Fitting a nanobody to dihydroneopterin aldolase

The surface this nanobody covered on 7,8-dihydroneopterin aldolase from Rhodobacterales took in a beta strand, short helical stretches and the loops beside them. It was a largely polar patch, with acidic and basic side chains set among a few hydrophobic ones. All the structures and binding outcomes described here were computed, not measured.

The target sequence: MLEQIYVKDYVCDAEIGVFESEYGLNQRLMFNITLDVDYSNVIRSDNLSDVLSYEIIIEAINKYLSEKRLNLLETLADNICNYCLLKREVKMIDIRIEKLDRINGSLGVRLVRRRE

The starting nanobody: QVQLVESGGGLVQAGGSLRLSCAASGFTFSDFAMHWYRQAPGKEREWVAAIYRDPSDTHYADSVKGRFTISRDNAKNTVYLQMNSLKPEDTAVYYCNVKITTPGGPSYDYWGQGTQVTVSA

Predicted complex (target, then binder):
Amino acid sequence: MLEQIYVKDYVCDAEIGVFESEYGLNQRLMFNITLDVDYSNVIRSDNLSDVLSYEIIIEAINKYLSEKRLNLLETLADNICNYCLLKREVKMIDIRIEKLDRINGSLGVRLVRRRE
Amino acid sequence: QVQLVESGGGLVQAGGSLRLSCAASGFTFSDFAMHWYRQAPGKEREWVAAIYRDPSDTHYADSVKGRFTISRDNAKNTVYLQMNSLKPEDTAVYYCNVKITTPGGPSYDYWGQGTQVTVSA
Repeated sequence: MLEQIYVKDYVCDAEIGVFESEYGLNQRLMFNITLDVDYSNVIRSDNLSDVLSYEIIIEAINKYLSEKRLNLLETLADNICNYCLLKREVKMIDIRIEKLDRINGSLGVRLVRRRE
Repeated sequence: QVQLVESGGGLVQAGGSLRLSCAASGFTFSDFAMHWYRQAPGKEREWVAAIYRDPSDTHYADSVKGRFTISRDNAKNTVYLQMNSLKPEDTAVYYCNVKITTPGGPSYDYWGQGTQVTVSA
């Protein structure tokens, strides 16, 4: 049984980037992350699966924003992908991360990874 | 409550040195990056230096690179700014800053009261 879980338009303040003007400055990052999750061998319970599934996405974001200041959105995206894919049930991750404060509009990266 | 208290400012001749300290309380100091900023009369506050959770992870504004050194002592909840080869252009109020982020949420900036550094020609 395949399900998708996701975080949509999730905004965090973060310090990121290579330019001197980005040091000491919080930027708004917007996350859009979708996981394909395979529950084929899991007995489904209202108490266990739904809460823990959503929390892995938020947990990954918080971990990699707090451990170390990063220079590149690509590195952040790759770290989040690797973390989520440690869970065997996760078969695909589609992540988009956008800086909201650099231009009139947004700019960012998108990474799609599949378990092979 | 988060509290930051700067000290070590004063009057010094050009070419001299000062060491600023910032004592922190009200949060888990070792979990957060610490920053120094400064504000000269009539100018906007500008970023000077940062030190991250790994104390070897330090960064500096171009105007102070090679002259200033940021460090931290997690056992004393204190961040330092060693300022060498001071120039009149370094004259400013120096502020300590921490950005505390709620998990999955916004960050909040906390500032000390500042310490005056005056560099005479």

Residues are numbered sequentially along each chain, not by an antibody scheme, and CDR1, CDR2 and CDR3 are the binder's three variable loops. Each trial changed the parent sequence, meaning the best binder found up to that point.

Trial 1 made the change Y52E in CDR2. The starting design had no reliable placement on the target, so the tyrosine had no known partners. Our calculations indicated that Y52E disfavored complex formation. The variant could not be placed reliably either, leaving no contacts to explain the result.

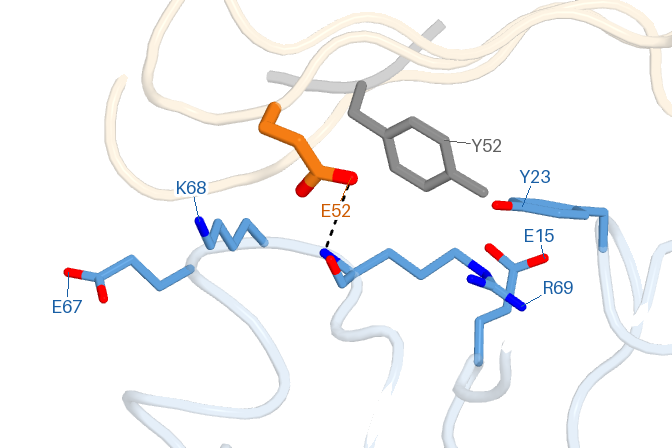
Y52E, with the old side chain in gray, the new one in orange, and target residues E15, Y23, E67, K68 and R69 in blue. The close-ups each come from a single predicted structure, whose polar contacts are dashed; only those that persist from model to model count as bonds in the text.

Trial 2 tried P106K in CDR3, where the proline's contacts were likewise unknown. With P106K in place, the target was predicted to be engaged better than by the parent sequence, and the change was kept. The binder now took up a defined position, with K106 just grazing target D13. A positive charge near that aspartate may have helped, as may freeing the backbone from proline's ring.

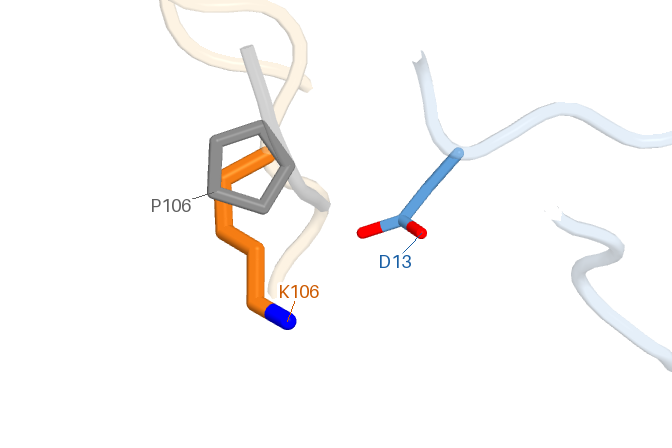
P106K beside target D13.

Trial 3 introduced T101R, replacing a threonine that only brushed target D13. This CDR3 change was predicted to strengthen binding greatly, and it joined P106K in the parent sequence. R101 lay against target L65 and hydrogen-bonded to target S66. Arginine probably suited this helix because its long stem could cover the leucine while its tip reached a polar partner.

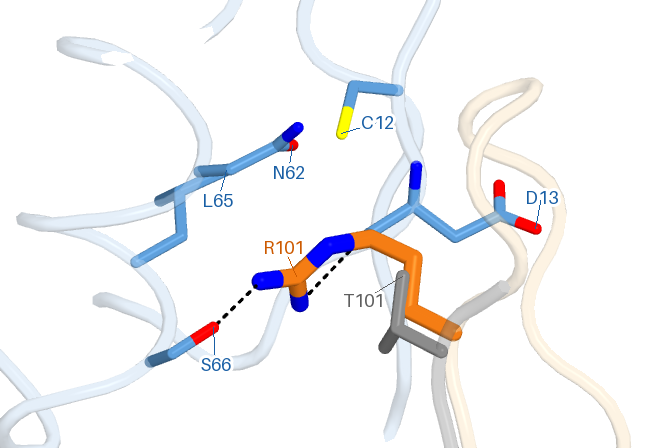
T101R with target D13, N62, L65 and S66.

Trial 4 combined R101P/G104A/S107T in CDR3. R101 had held target L65 and S66, G104 had skimmed target Y10 and V11, and S107 had hydrogen-bonded to target N26 and, through its own backbone, to target D13. The calculations indicated that the trio strongly disfavored complex formation, and it was dropped. No dependable bound arrangement remained. Losing the arginine was a plausible cause, though the other changes could have contributed.

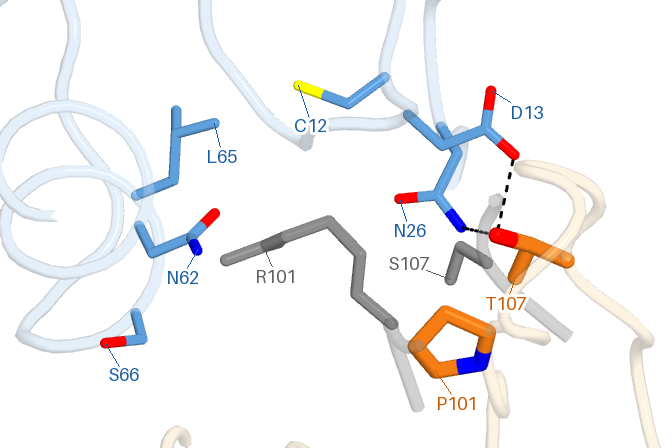
S107T and R101P with target D13, N26, L65 and S66.

Trial 5 made R53A/G105R/K106G. In CDR2, R53 had hydrogen-bonded to the backbone of target S66 and rested on target E67. G105 had shared a backbone-to-backbone hydrogen bond with target D13, which K106 touched lightly. With these changes, modelled engagement of the target was far worse than with the parent sequence, and the binder's position became uncertain. Both loops may have been disturbed, but no single change could be blamed.

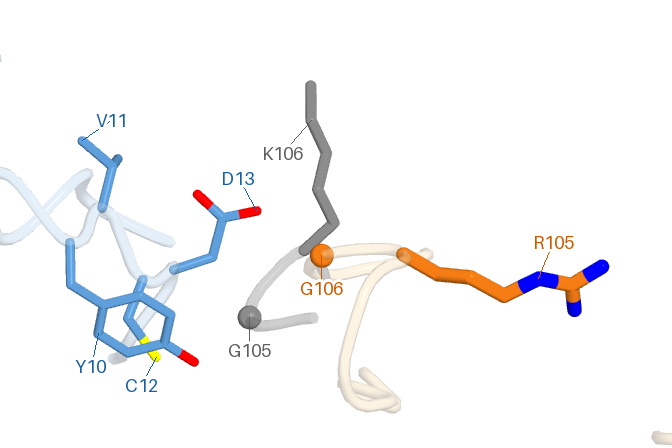
G105R and K106G, laid onto the parent sequence's pose, with target Y10, V11, C12 and D13.

Trial 6 tested D57S, at an aspartate with no consistent target contact. This CDR2 change was predicted to weaken binding, so the parent sequence stayed. S57 met target K68 and hydrogen-bonded to the backbone of target R69, and binder Y52 also reached K68. Around target S66, however, R101 lost its hydrogen bond and R53 traded its bond to the backbone for other contacts with that serine. The rearrangement may have cost more than the new contacts returned.

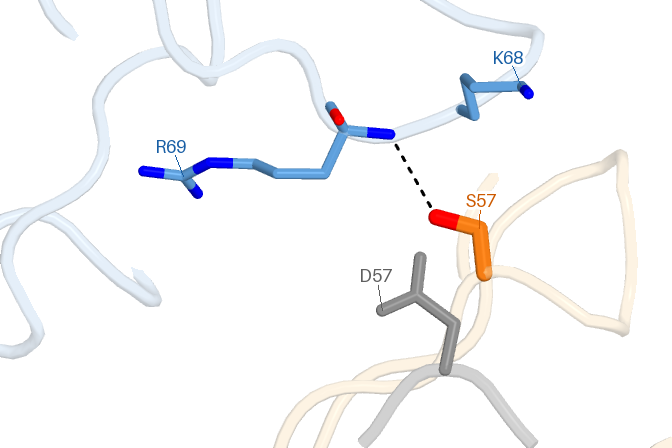
D57S with target K68 and R69.

Trial 7 spanned all three loops with H35R/Y52Q/P103L. H35 and Y52 had both hydrogen-bonded to target E15, Y52 had also leaned on target R69, and P103 had grazed target Y10. Our calculations indicated that the set strongly disfavored complex formation. The variant had no trustworthy placement. An arginine near a glutamate looks attractive on paper, but replacing two partners of target E15 may have spoiled a fit that depended on shape as well as charge.

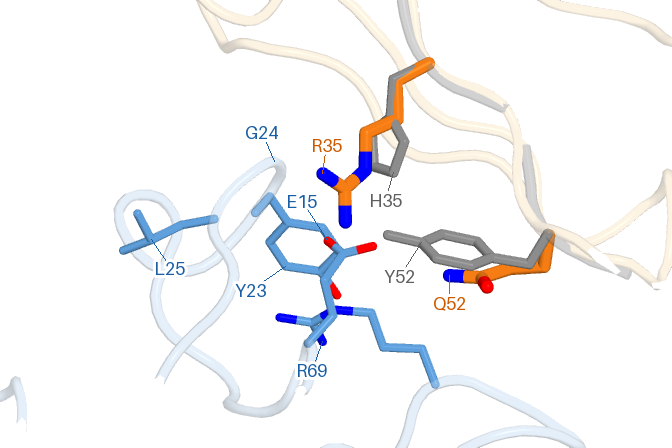
Y52Q and H35R, laid onto the parent sequence's pose, with target E15, Y23, G24 and R69.

Trial 8 tried H35F/Y52R/H59Q, replacing the same two partners of target E15 along with a CDR2 histidine that sat against target Y23. With these in place, the target was expected to be engaged far worse than by the parent sequence. Again no clear complex emerged. Phenylalanine's side chain cannot make histidine's hydrogen bond, and positions 52 and 59 both lost their rings; any of these losses could have mattered.

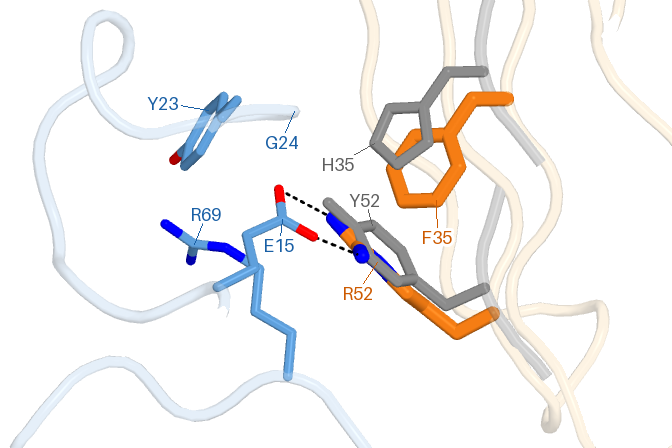
Y52R and H35F with target E15, Y23, G24 and R69.

Trial 9 made K99R, at a lysine that lay against target G24. This CDR3 change was predicted to weaken binding sharply. Yet R99 formed a salt bridge with target E15, hydrogen-bonded to the backbone of target G24 and pressed on target N26, while Y52 gained a bond to target R69. The one loss was the hydrogen bond from binder S107 to N26. The bulkier arginine may have crowded that spot, but the contacts did not readily explain so large a drop.

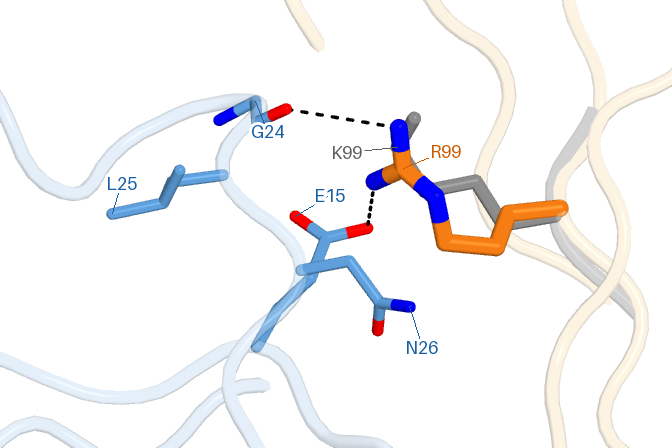
K99R with target E15, G24, L25 and N26.

Trial 10 combined R101V/P103M/G105S. The arginine had contacted target L65 and S66, the proline had brushed target Y10, and the glycine had paired with the backbone of target D13. By our calculations, the combination strongly disfavored complex formation, and the binder could no longer be placed with confidence. Valine lacks arginine's reach and serine allows fewer backbone shapes than glycine, but their effects could not be separated.

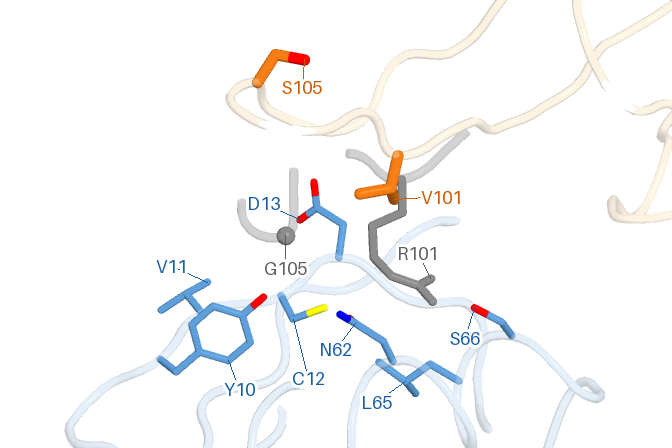
R101V and G105S, laid onto the parent sequence's pose, with target Y10, D13, L65 and S66.

Trial 11 tested R101K alone, at the arginine touching target L65 and S66. With lysine in place, predicted engagement was far worse than with the parent sequence. K101 hydrogen-bonded to the backbone of target D13 but gave up the helix. Binder Y52 and D57 gained contacts, while R53 lost its bond to the backbone of target S66. Positive charge alone was apparently not enough at position 101.

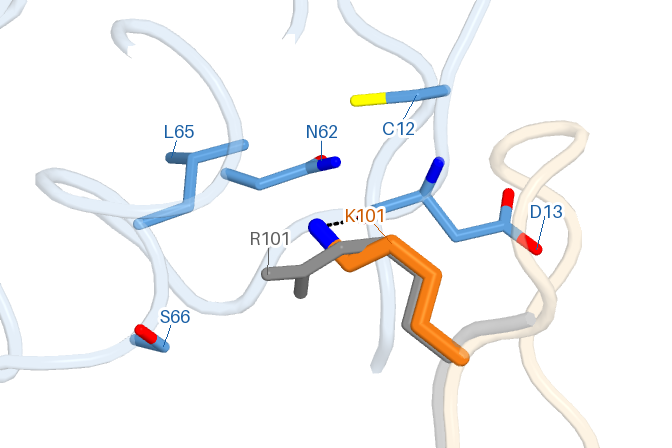
R101K with target D13, N62, L65 and S66.

Trial 12 introduced H35Y/R53L/H59V. H35 had bonded to target E15, R53 had contacted target S66 and E67, and H59 had rested on target Y23. These CDR1 and CDR2 changes were predicted to weaken binding. Much of the interface survived: Y35 kept a bond to target E15 and lay against it and target G24, while L53 and V59 still met target E67 and Y23, respectively. The missing hydrogen bond from position 53 was one possible cost.

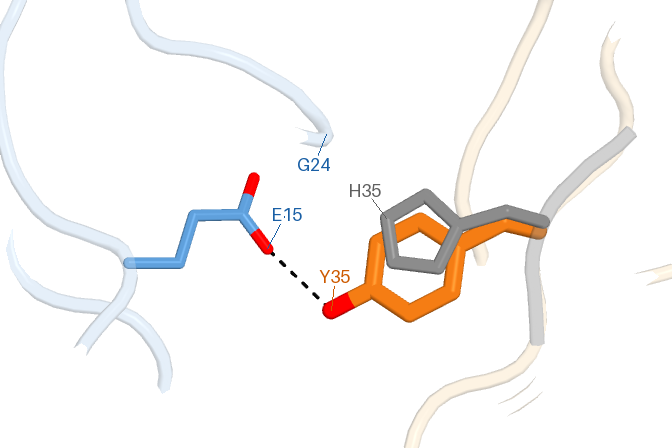
H35Y with target E15 and G24.

Trial 13 made R101T/T102K/K106P, restoring two starting residues and adding a lysine. R101 had engaged target L65 and S66, T102 had no regular partner, and K106 had skimmed target D13. Our calculations indicated that this strongly disfavored complex formation. T101 and P106 only grazed D13, and K102 found nothing to hold. New hydrogen bonds from G104 to target Y10 and from S107 to target D13 seemingly could not make up for the reversions.

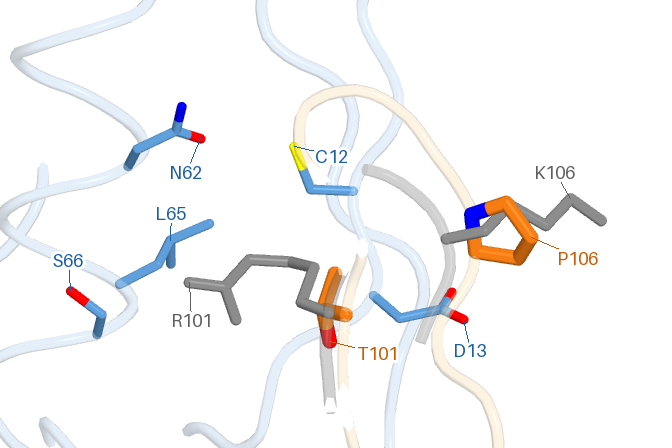
R101T and K106P with target D13, N62, L65 and S66.

Trial 14 tried R101L, again replacing the partner of target L65 and S66. With leucine there, the modelled binder engaged the target far worse than the parent sequence did. L101 still touched target L65, and binder K99 and P103 picked up contacts with target E15 and Y10, respectively. Taken with R101K, this suggested that position 101 needed both nonpolar contact and a hydrogen-bonding tip, since leucine and lysine each supplied only one.

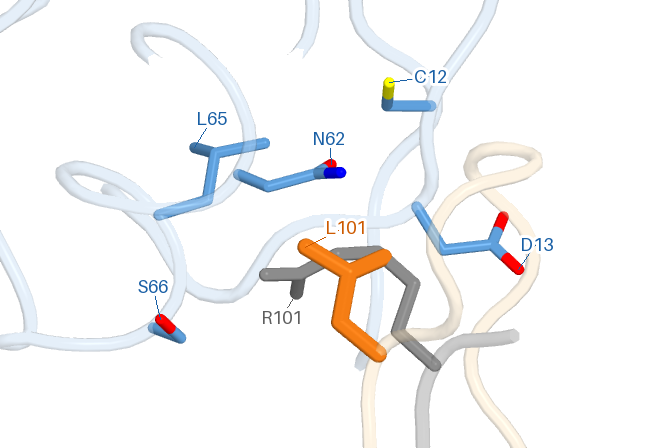
R101L with target D13, N62, L65 and S66.

Trial 15 combined Y52W/D57S/T58I. Y52 had bonded to target E15 and leaned on target R69, while D57 and T58 had no lasting target contacts. These CDR2 changes were predicted to strengthen binding, and all three entered the parent sequence. W52 gave up the hydrogen bond but spread across target E15, S66, K68 and R69. S57 again met target K68 and the backbone of R69, and I58 stayed out of contact.

Nearby, binder D54 gained a backbone-to-backbone bond with target E67 and touched target K68, and H59 reached target R69, although R53 lost its bond to the backbone of target S66. Since D57S alone had fared worse, the gain appeared to require at least one of its companions. The broad tryptophan ring was the likelier candidate, but it was never tested alone.

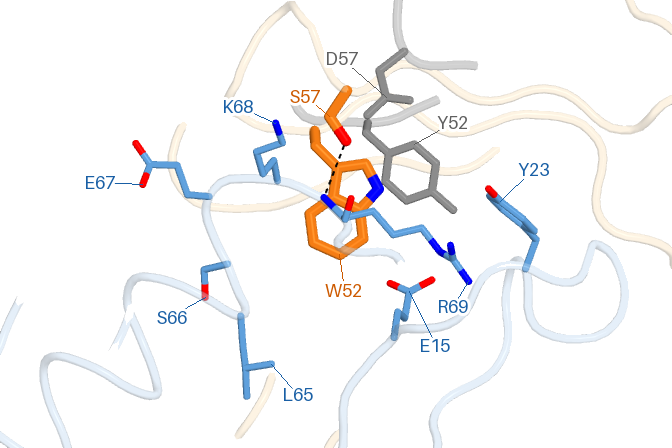
Y52W and D57S with target E15, S66, E67, K68 and R69.

Trial 16 made G105V, at the glycine whose backbone paired with that of target D13. The calculations indicated that G105V disfavored complex formation, so glycine stayed. V105 kept the backbone bond, but R101 left target L65 and gained a hydrogen bond to target N62. The branched valine may have reshaped CDR3 enough to pull the arginine off the leucine.

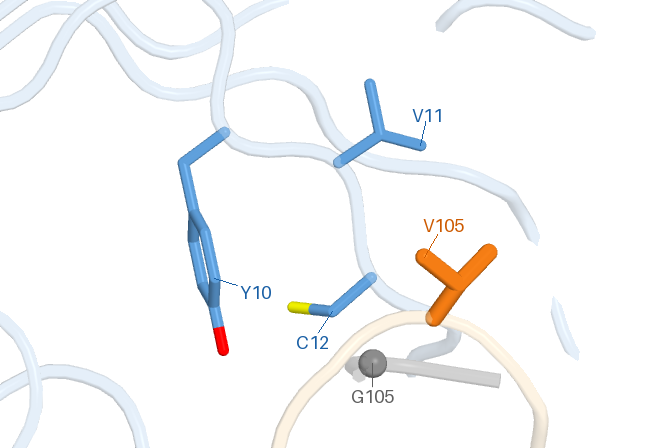
G105V with target Y10, V11 and C12.

The best design overall came from trial 15 and carried Y52W/D57S/T58I/T101R/P106K. It was predicted to bind far better than the starting nanobody, with a confidently modelled interface.

Its sequence: QVQLVESGGGLVQAGGSLRLSCAASGFTFSDFAMHWYRQAPGKEREWVAAIWRDPSSIHYADSVKGRFTISRDNAKNTVYLQMNSLKPEDTAVYYCNVKIRTPGGKSYDYWGQGTQVTVSA

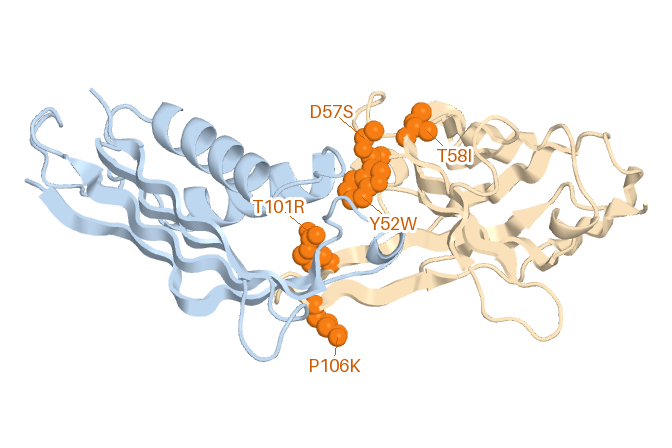
The whole final complex, with the target in pale blue, the binder in pale orange and the side chains that differ from the start as orange spheres.

In CDR3, the predictions favored arginine at binder position 101 above all. In the final model it covered target L65 and hydrogen-bonded to the backbone of target D13, in place of its earlier bond to S66. They also favored lysine over proline at 106, lysine over arginine at 99 beside target E15 and G24, and a small, flexible glycine at 105 against the target strand. Serine at 107 tied the loop to target D13 and N26.

In CDR2, the favored combination was a broad aromatic ring at 52 and a small polar serine at 57, both against target K68 and R69, with R53 and D54 along target E67 and H59 on target Y23 and R69. In CDR1, H35 supplied a hydrogen bond to target E15. The binder's framework also took part, though it was never varied: Y37 met target G24, W47 met target Y23 and G24, and D62 met target E20.

The predictions argued against shorter or purely nonpolar side chains at 101, added bulk at 105, and replacing the rings at 35 and 52 together with pairs that included an arginine. They also cautioned against trusting a new contact in isolation, because several variants gained a hydrogen bond or salt bridge, disturbed a neighboring contact and fared worse.